A minibinder against a DUF4288 protein

The target is a DUF4288 domain-containing protein from Bacteroidota, with this sequence: MTKLPEGMNWYLAKLVYQIVTGEGRHMPQFDIQYRLIRAEDTSWALEKAQILGKMGETSFSNVKNELVRWKFLAVEDISRIASLDDGEQVYGQIVEPGDPGEYVAMTRAKARRILEARAIGE

The starting binder is a helical protein of 69 residues: NEPSLADTLEELFEAIIQLFKKLNPDDRAFQDFAFEKIREIRKNPDDAEAKKQALELIEQIKEEIKEQQ

Here is the predicted structure of the unmutated complex.
Amino acid sequence: MTKLPEGMNWYLAKLVYQIVTGEGRHMPQFDIQYRLIRAEDTSWALEKAQILGKMGETSFSNVKNELVRWKFLAVEDISRIASLDDGEQVYGQIVEPGDPGEYVAMTRAKARRILEARAIGE
Amino acid sequence: NEPSLADTLEELFEAIIQLFKKLNPDDRAFQDFAFEKIREIRKNPDDAEAKKQALELIEQIKEEIKEQQ
């Protein structure tokens, strides 16, 4: 089990990649990845996250023989996790969307899709 | 091309990153060792020994990759 050595903390790092297809003329897509990192402090946790982000850069050729690349943009957020236990918060974000009504509707639609997937026997 | 002292430290770090991709991700002990070495080298990047330490790390990672095969 992942026990912390003395002097270590858990951090959650938010890595953001841009997905570039062909010569970049396609609508850009973005991949958001979260990584758990052990480190003595935030400064080293950030450096490790940046290395892991570069390690995650990859590419492949799609069915049209276009190169599809994951280009690492940045560590967008890094924060210390106080506790890794059942029900504890590991990530939080306060947002102020331009259209709150649409935000609420989309949130509920995403929640319904989860319930529908379980009903089908996922 | 084989990494050497003629490369910049940044080029040597890029070689290290590419070799990292070949390691077994479940080998946490070696991964921790390698990250600590990277941390040490980055603290003193202008030190004359920094490139030699990076080259030594490259060879250690190559050896570990062979042992995992």
């Amino acid at each position: 089990m992942t026990k912390l050595p003395e002097g270590m903390n858990w951090y959650l790092a938010k890595l953001v990649y841009q997905i570039v297809t062909g010569e970049g003329r396609h609508m850009p897509q973005f991949d958001i990845q979260y990584r758990l990192i052990r480190a003595e402090d935030t400064s080293w946790a950030l450096e490790k996250a940046q290395i892991l982000g570069k390690m995650g850069e990859t590419s492949f050729s799609n069915v049209k023989n276009e190169l599809v690349r994951w280009k690492f943009l940045a560590v967008e957020d890094i924060s210390r996790i106080a506790s890794l236990d059942d029900g504890e918060q590991v990530y939080g974000q306060i947002v102020e969307p331009g259209d709150p009504g649409e935000y609420v509707a989309m949130t509920r639609a995403k929640a319904r899709r989860i319930l529908e997937a379980r009903a089908i026997g996922e | 091309n084989e990494p050497s002292l003629a490369d910049t430290l940044e080029e040597l770090f890029e070689a290290i990153i590419q070799l990292f991709k070949k390691l077994n991700p479940d080998d946490r002990a070696f991964q921790d060792f390698a990250f600590e070495k990277i941390r040490e080298i980055r603290k003193n990047p202008d030190d004359a020994e920094a490139k030699k330490q990076a080259l030594e790390l490259i060879e250690q990672i190559k050896e570990e990759i062979k042992e995992q095969q």

The site centres on a target helix, where Trp44, Ile51, Leu52 and Met55 form a hydrophobic patch alongside Glu47, Lys48 and Lys54. Arg38 on a strand and Glu40, Asp41 and Glu57 in loops complete the charged rim. All structures and binding outcomes here are computed, with no measurements behind them.

Q: Binder Gln31, in helix 2, has no steady target contact. What does Q31L do?

A: It is predicted to weaken binding, so the starting design remains the current lead. The variant has no reliable bound model, leaving the cause unclear.

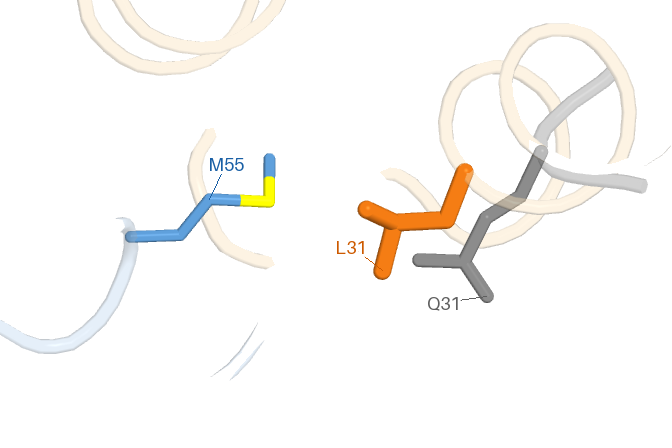
Q31L near target Met55, with the old side chain gray, the new one orange and the target blue. Throughout, dashed lines are the polar contacts of just the one model drawn; the description keeps to bonds found in a majority of the models.

Q: Binder Ile17 in helix 1 rests on target Lys54 and Met55. In helix 2, Asp32 pairs with target Arg38; Phe35 covers Trp44, Lys48, Ile51 and Leu52; and Arg39 touches Trp44 and pairs with Glu40 and Asp41. How does I17V, D32E, F35I and R39F fare?

A: Predicted affinity is far lower, and no dependable complex emerges. Losing the central ring and the arginine's charge could both contribute.

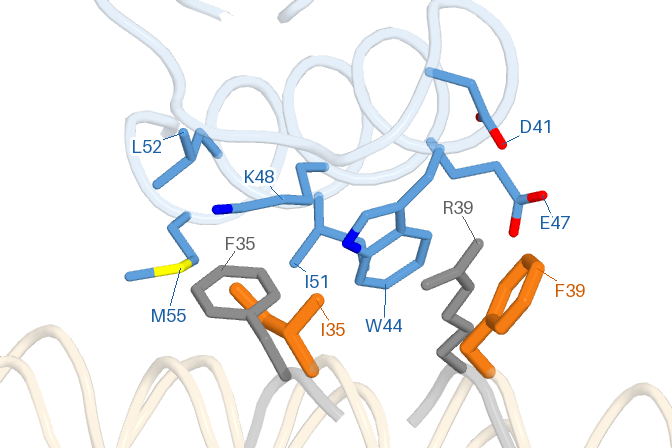
F35I and R39F laid onto the earlier pose, around target Trp44, Ile51 and Leu52.

Q: In binder helix 2, Arg28 lies near the like-charged target Arg38, Asp32's partner, while Arg42 pairs with target Glu47 and touches Ile51. What follows from R28M, D32Y and R42K?

A: The variant comes out far behind in the prediction and cannot be placed with confidence. Losing the Asp32 salt bridge may outweigh any relief from repulsion.

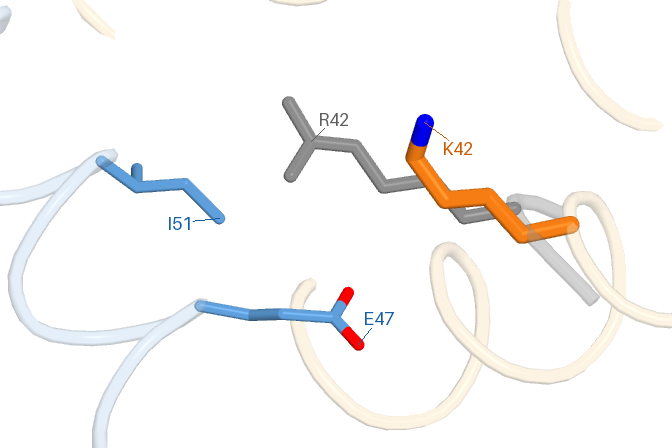
R42K laid onto the earlier pose, beside target Glu47 and Ile51.

Q: Binder Ala6 in helix 1 and Glu64 in helix 3 lack steady contacts, whereas Arg42 meets target Glu47 and Ile51. What about A6K, R42K and E64R?

A: Predicted affinity is higher, and this becomes the current lead. Lys42 keeps the Glu47 salt bridge without the Ile51 contact, and the other two stay off the interface. Added positive charge might suit the site's acidic residues.

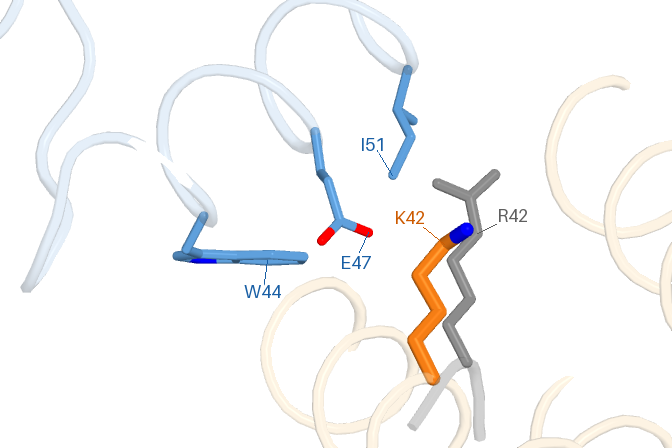
R42K with target Trp44, Glu47 and Ile51.

Q: Binder Ile17 lies against target Lys54 and Met55. How does I17L compare?

A: It is predicted to weaken binding sharply and is dropped. Leu17 touches Ile51 and Lys54, leaving Met55, and binder Glu14 loses its salt bridge to Lys54. Leucine branches farther from the backbone than isoleucine, so shape probably matters here.

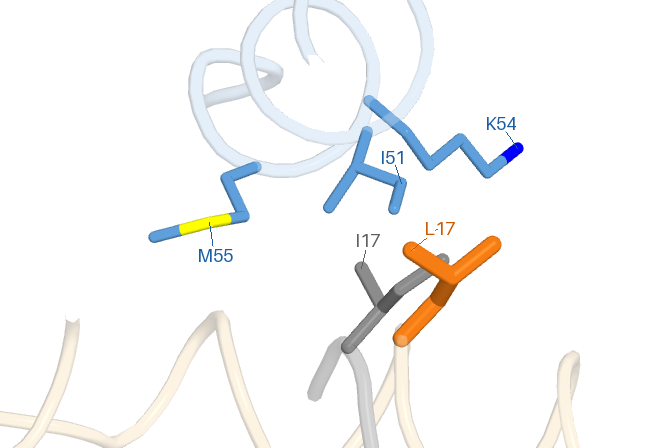
I17L with target Ile51, Lys54 and Met55.

Q: Binder Gln60, in helix 3, makes no lasting target contact. What does Q60L do?

A: Predicted affinity is about the same, and the current lead stays. Leu60 is also off the interface. The bridge from binder Glu14 to target Lys54 disappears here too, suggesting it is dispensable.

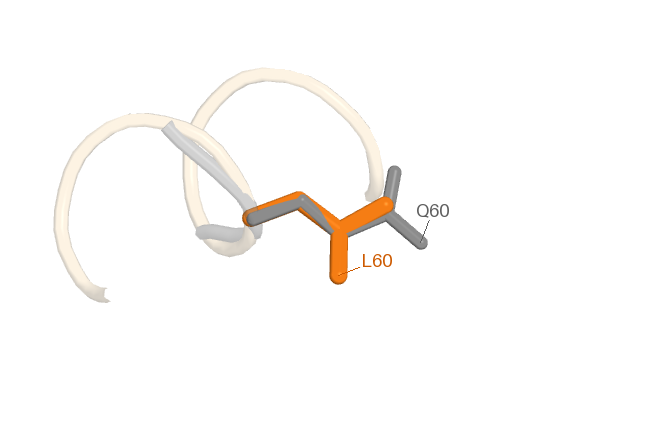
Q60L, with no target residue close enough to draw.

Q: Binder Asp32 forms a salt bridge with target Arg38. What happens with D32S?

A: This variant falls far behind in the prediction, with no trustworthy pose. Serine is short and neutral, so the lost charge pair is the likely cause.

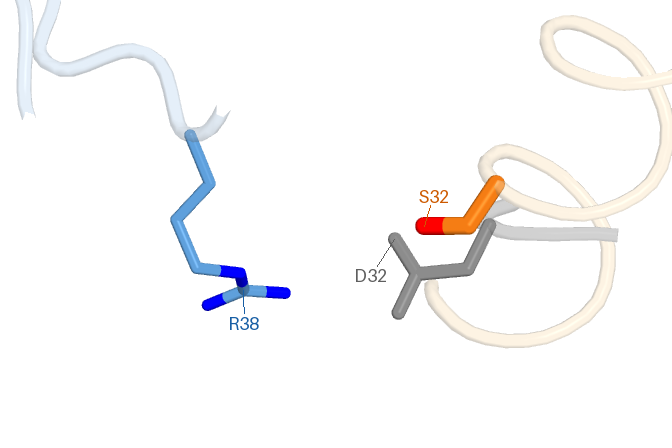
D32S laid onto the earlier pose, beside target Arg38.

Q: Binder Phe35 sits among target Trp44, Lys48, Ile51 and Leu52. How does F35W fare?

A: It comes out about level in the prediction and is not kept. Trp35 retains those contacts and reaches Met55. The patch seems to accept a larger aromatic ring without rewarding it.

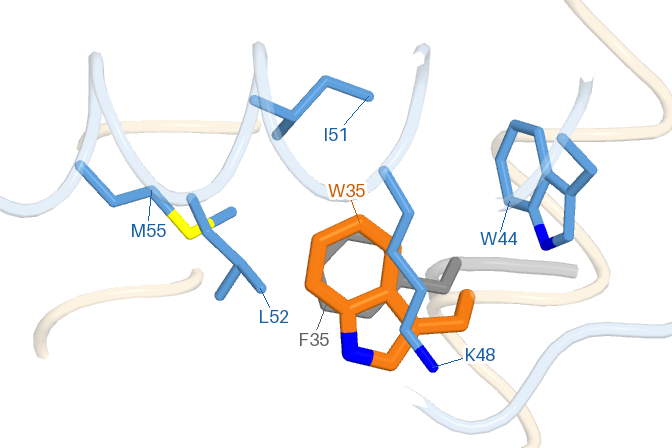
F35W with target Trp44, Lys48, Ile51, Leu52 and Met55.

Q: Binder Arg64 has no steady partner on the target. What does the reversion R64E do?

A: Predicted affinity is much lower, so Arg64 stays. Glu64 makes no steady contact either, yet the interface shifts. Binder Phe13 gains target Ile51 and binder Lys43 gains Glu40, while binder Glu14, Lys21 and Asp32 lose Lys54, Met55 and Arg38, respectively. An indirect effect of charge is plausible, though local contacts cannot explain the result.

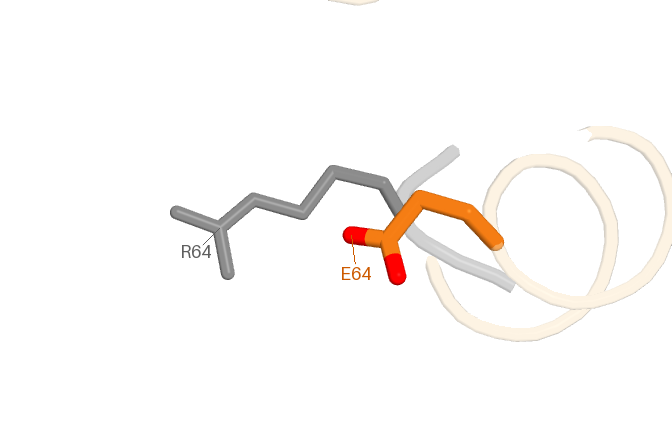
R64E with the old binder laid onto the new pose and no target residue close enough to draw.

Q: Binder Phe13 in helix 1 and Asn24 in a loop lack steady contacts. Phe20 in helix 1 touches target Met55, and Ile38 in helix 2 touches Ile51. What comes of F13E, F20G, N24K and I38L?

A: Together they are predicted to strengthen binding and are carried forward. Glu13 lies against target Ile51, Leu38 meets Trp44, and Gly20 only grazes Met55. Binder Phe35 gains Met55 and Lys43 pairs with target Glu40, while the Glu14 bridge goes. Removing two bulky rings may let the helices settle differently, but no mutation can be credited alone.

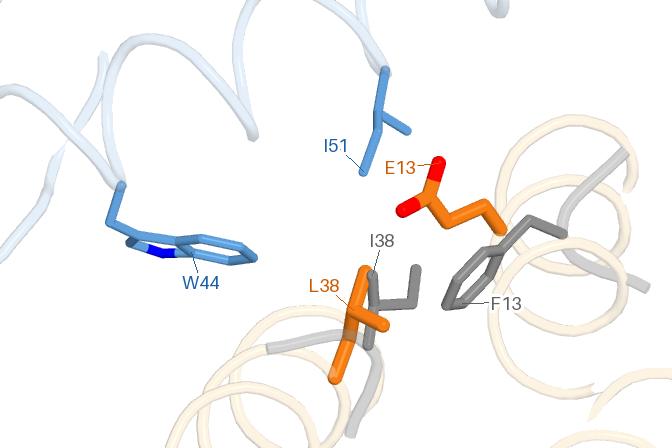
I38L and F13E with target Trp44 and Ile51.

Q: Binder Gln31 now just brushes target Met55. What does Q31L do in this setting?

A: It comes out ahead in the prediction and joins the current lead. Leu31 packs against Met55, a good hydrophobic match. The same mutation was unfavorable earlier, so its value depends on context, perhaps on room left by binder Phe20.

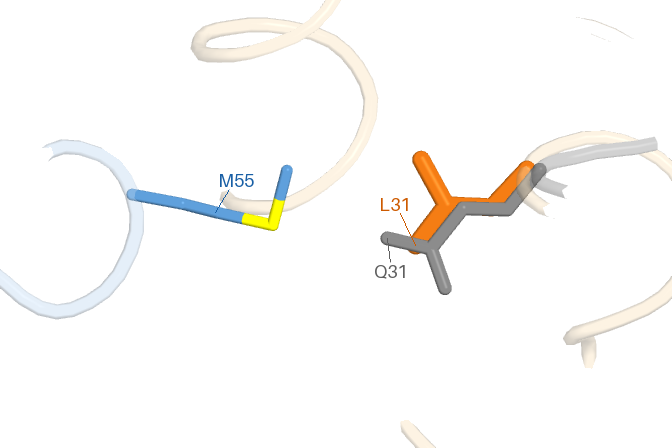
Q31L beside target Met55.

Q: In binder helix 1, Ile16 grazes target Ile51 and Met55, and Lys21 rests on Met55. Asp32 pairs with target Arg38, and Phe35 covers Lys48, Ile51, Leu52 and Met55. What about I16M, K21R, D32E and F35L?

A: Predicted affinity is far lower. Met16 and Arg21 both touch Met55, and Arg21 adds a salt bridge to target Glu57 and a hydrogen bond to the Lys54 backbone. However, Glu32 loses Arg38, and Leu35 reaches only Lys48 and Ile51. These losses probably outweigh the gains at the edge.

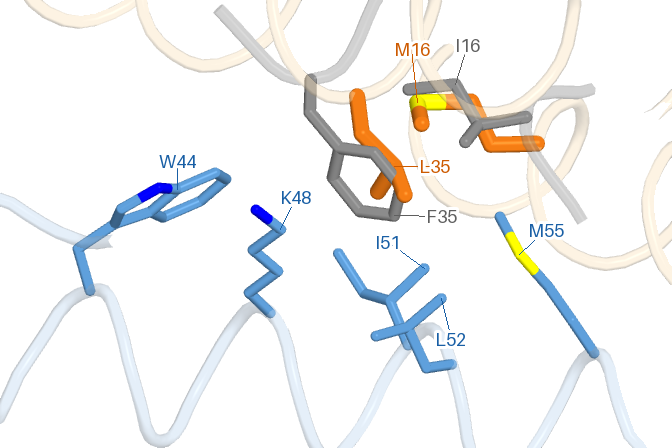
F35L and I16M with target Trp44, Lys48, Ile51, Leu52 and Met55.

Q: Binder Glu13 touches target Ile51, Ile17 touches Lys54, Gly20 skims Met55, and Arg39 engages Glu40 and Trp44. How does E13V, I17Y, G20D and R39M compare?

A: The set is predicted to weaken binding greatly, and its placement is uncertain. Methionine cannot replace the arginine's salt bridge, and aspartate may sit poorly beside Met55.

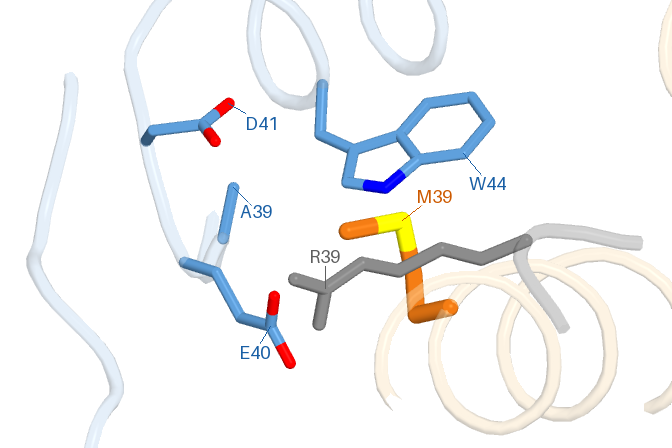
R39M with target Ala39, Glu40, Asp41 and Trp44.

Q: Binder Glu13 meets target Ile51, Ile16 lightly touches Ile51 and Met55, and Lys21 and Leu31 lie on Met55. What follows from E13L, I16L, K21E and L31Q?

A: The variant lands far behind in the prediction. Positions 13, 16 and 31 keep similar contacts, and binder Lys42 adds packing against Glu47, but Glu21 scarcely reaches Met55 and Glu57. Repulsion from target Glu57 and the return to polar Gln31 may both cost.

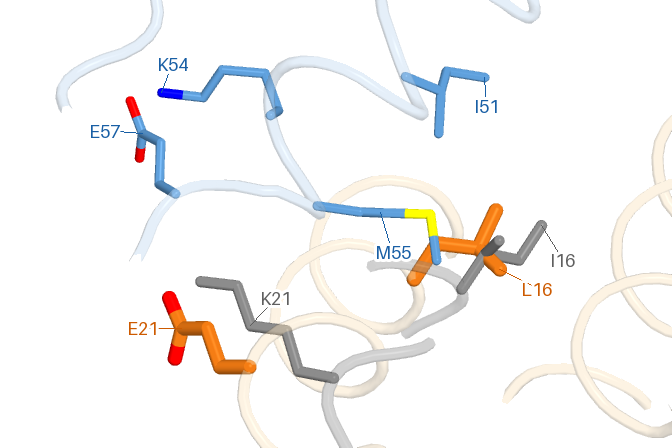
K21E and I16L with target Ile51, Lys54, Met55 and Glu57.

Q: Binder Phe35 covers the hydrophobic patch, while Arg39 and Lys42 pair with target Glu40 and Glu47. What do F35R, R39H and K42N do?

A: Predicted affinity is much lower, with no convincing bound arrangement. Putting a charge on the patch while removing two cationic partners is a likely explanation.

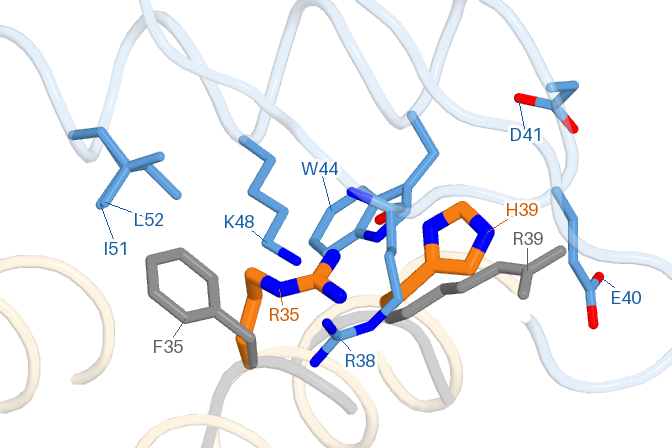
F35R and R39H laid onto the earlier pose, near target Glu40, Trp44 and Ile51.

Q: Binder Ile16 grazes the patch that Phe35 covers, Lys21 touches target Met55, and Arg39 meets Glu40 and Trp44. What about I16V, K21I, F35D and R39L?

A: This comes out far behind in the prediction and yields no reliable pose. Burying aspartate is probably costly, and leucine cannot form a salt bridge with Glu40.

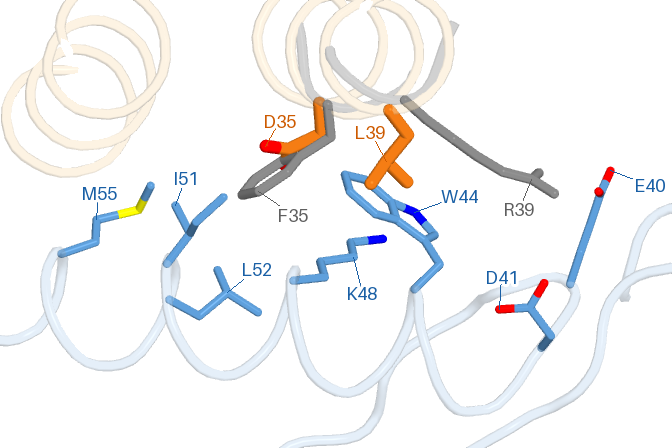
F35D and R39L laid onto the earlier pose, near target Glu40, Trp44, Ile51 and Met55.

Q: Binder Glu13 contacts target Ile51, Ile17 contacts Lys54, and Lys21 and Leu31 share Met55. How does E13V, I17D, K21H and L31M fare?

A: It is predicted to weaken binding considerably. Val13 keeps Ile51, Met31 and His21 keep Met55, and His21 hydrogen bonds to the Met55 backbone. Asp17 hardly reaches Lys54 or Met55, making lost packing there a suspect, though it is not isolated.

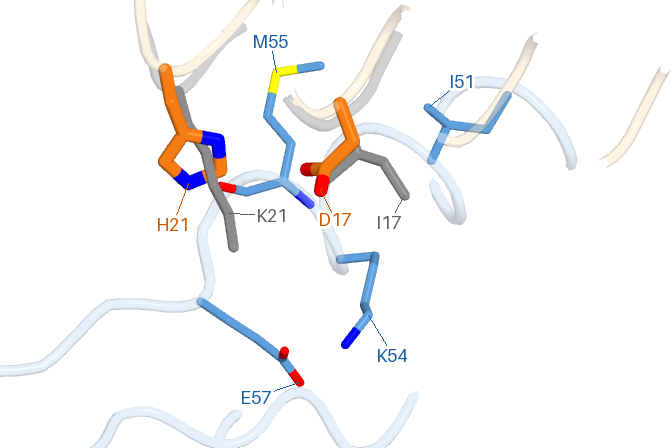
K21H and I17D with target Ile51, Lys54, Met55 and Glu57.

The best design carries A6K, F13E, F20G, N24K, Q31L, I38L, R42K and E64R. Its interface is confidently modelled, and its predicted affinity is far above that of the start: NEPSLKDTLEELEEAIIQLGKKLKPDDRAFLDFAFEKLREIKKNPDDAEAKKQALELIEQIKERIKEQQ

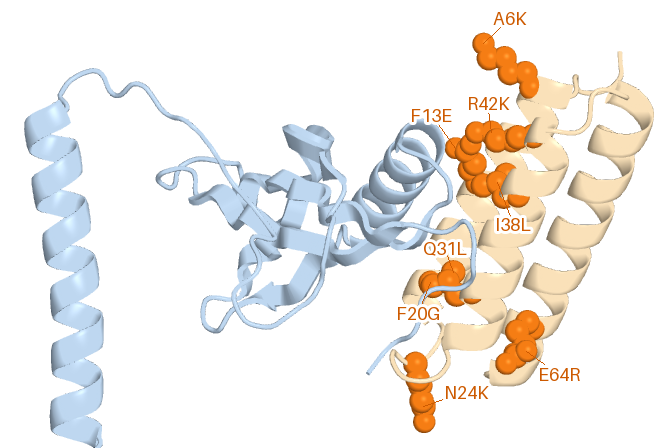
The final complex, with the target pale blue, the binder pale orange and side chains that differ from the start as orange spheres.

The predictions favor a hydrophobic centre with matched charges around it. Binder position 35 wants an aromatic ring, phenylalanine or tryptophan, over target Lys48, Ile51, Leu52 and Met55. Around it, binder Leu38 meets Trp44, Glu13 meets Ile51, Ile17 meets Lys54, and Lys21 and Leu31 meet Met55. Leu31 helps only after the set of mutations that includes F20G.

At the rim, the models favor binder Asp32 against target Arg38, and cations at 39 and 42 against Glu40 and Glu47. They also prefer arginine to glutamate at the noncontacting position 64. Leucine at 17 and serine at 32 are each unfavorable alone. Combined mutations also argue, less directly, against aliphatic or charged residues at 35, acids at 17 or 21, and giving up Arg39.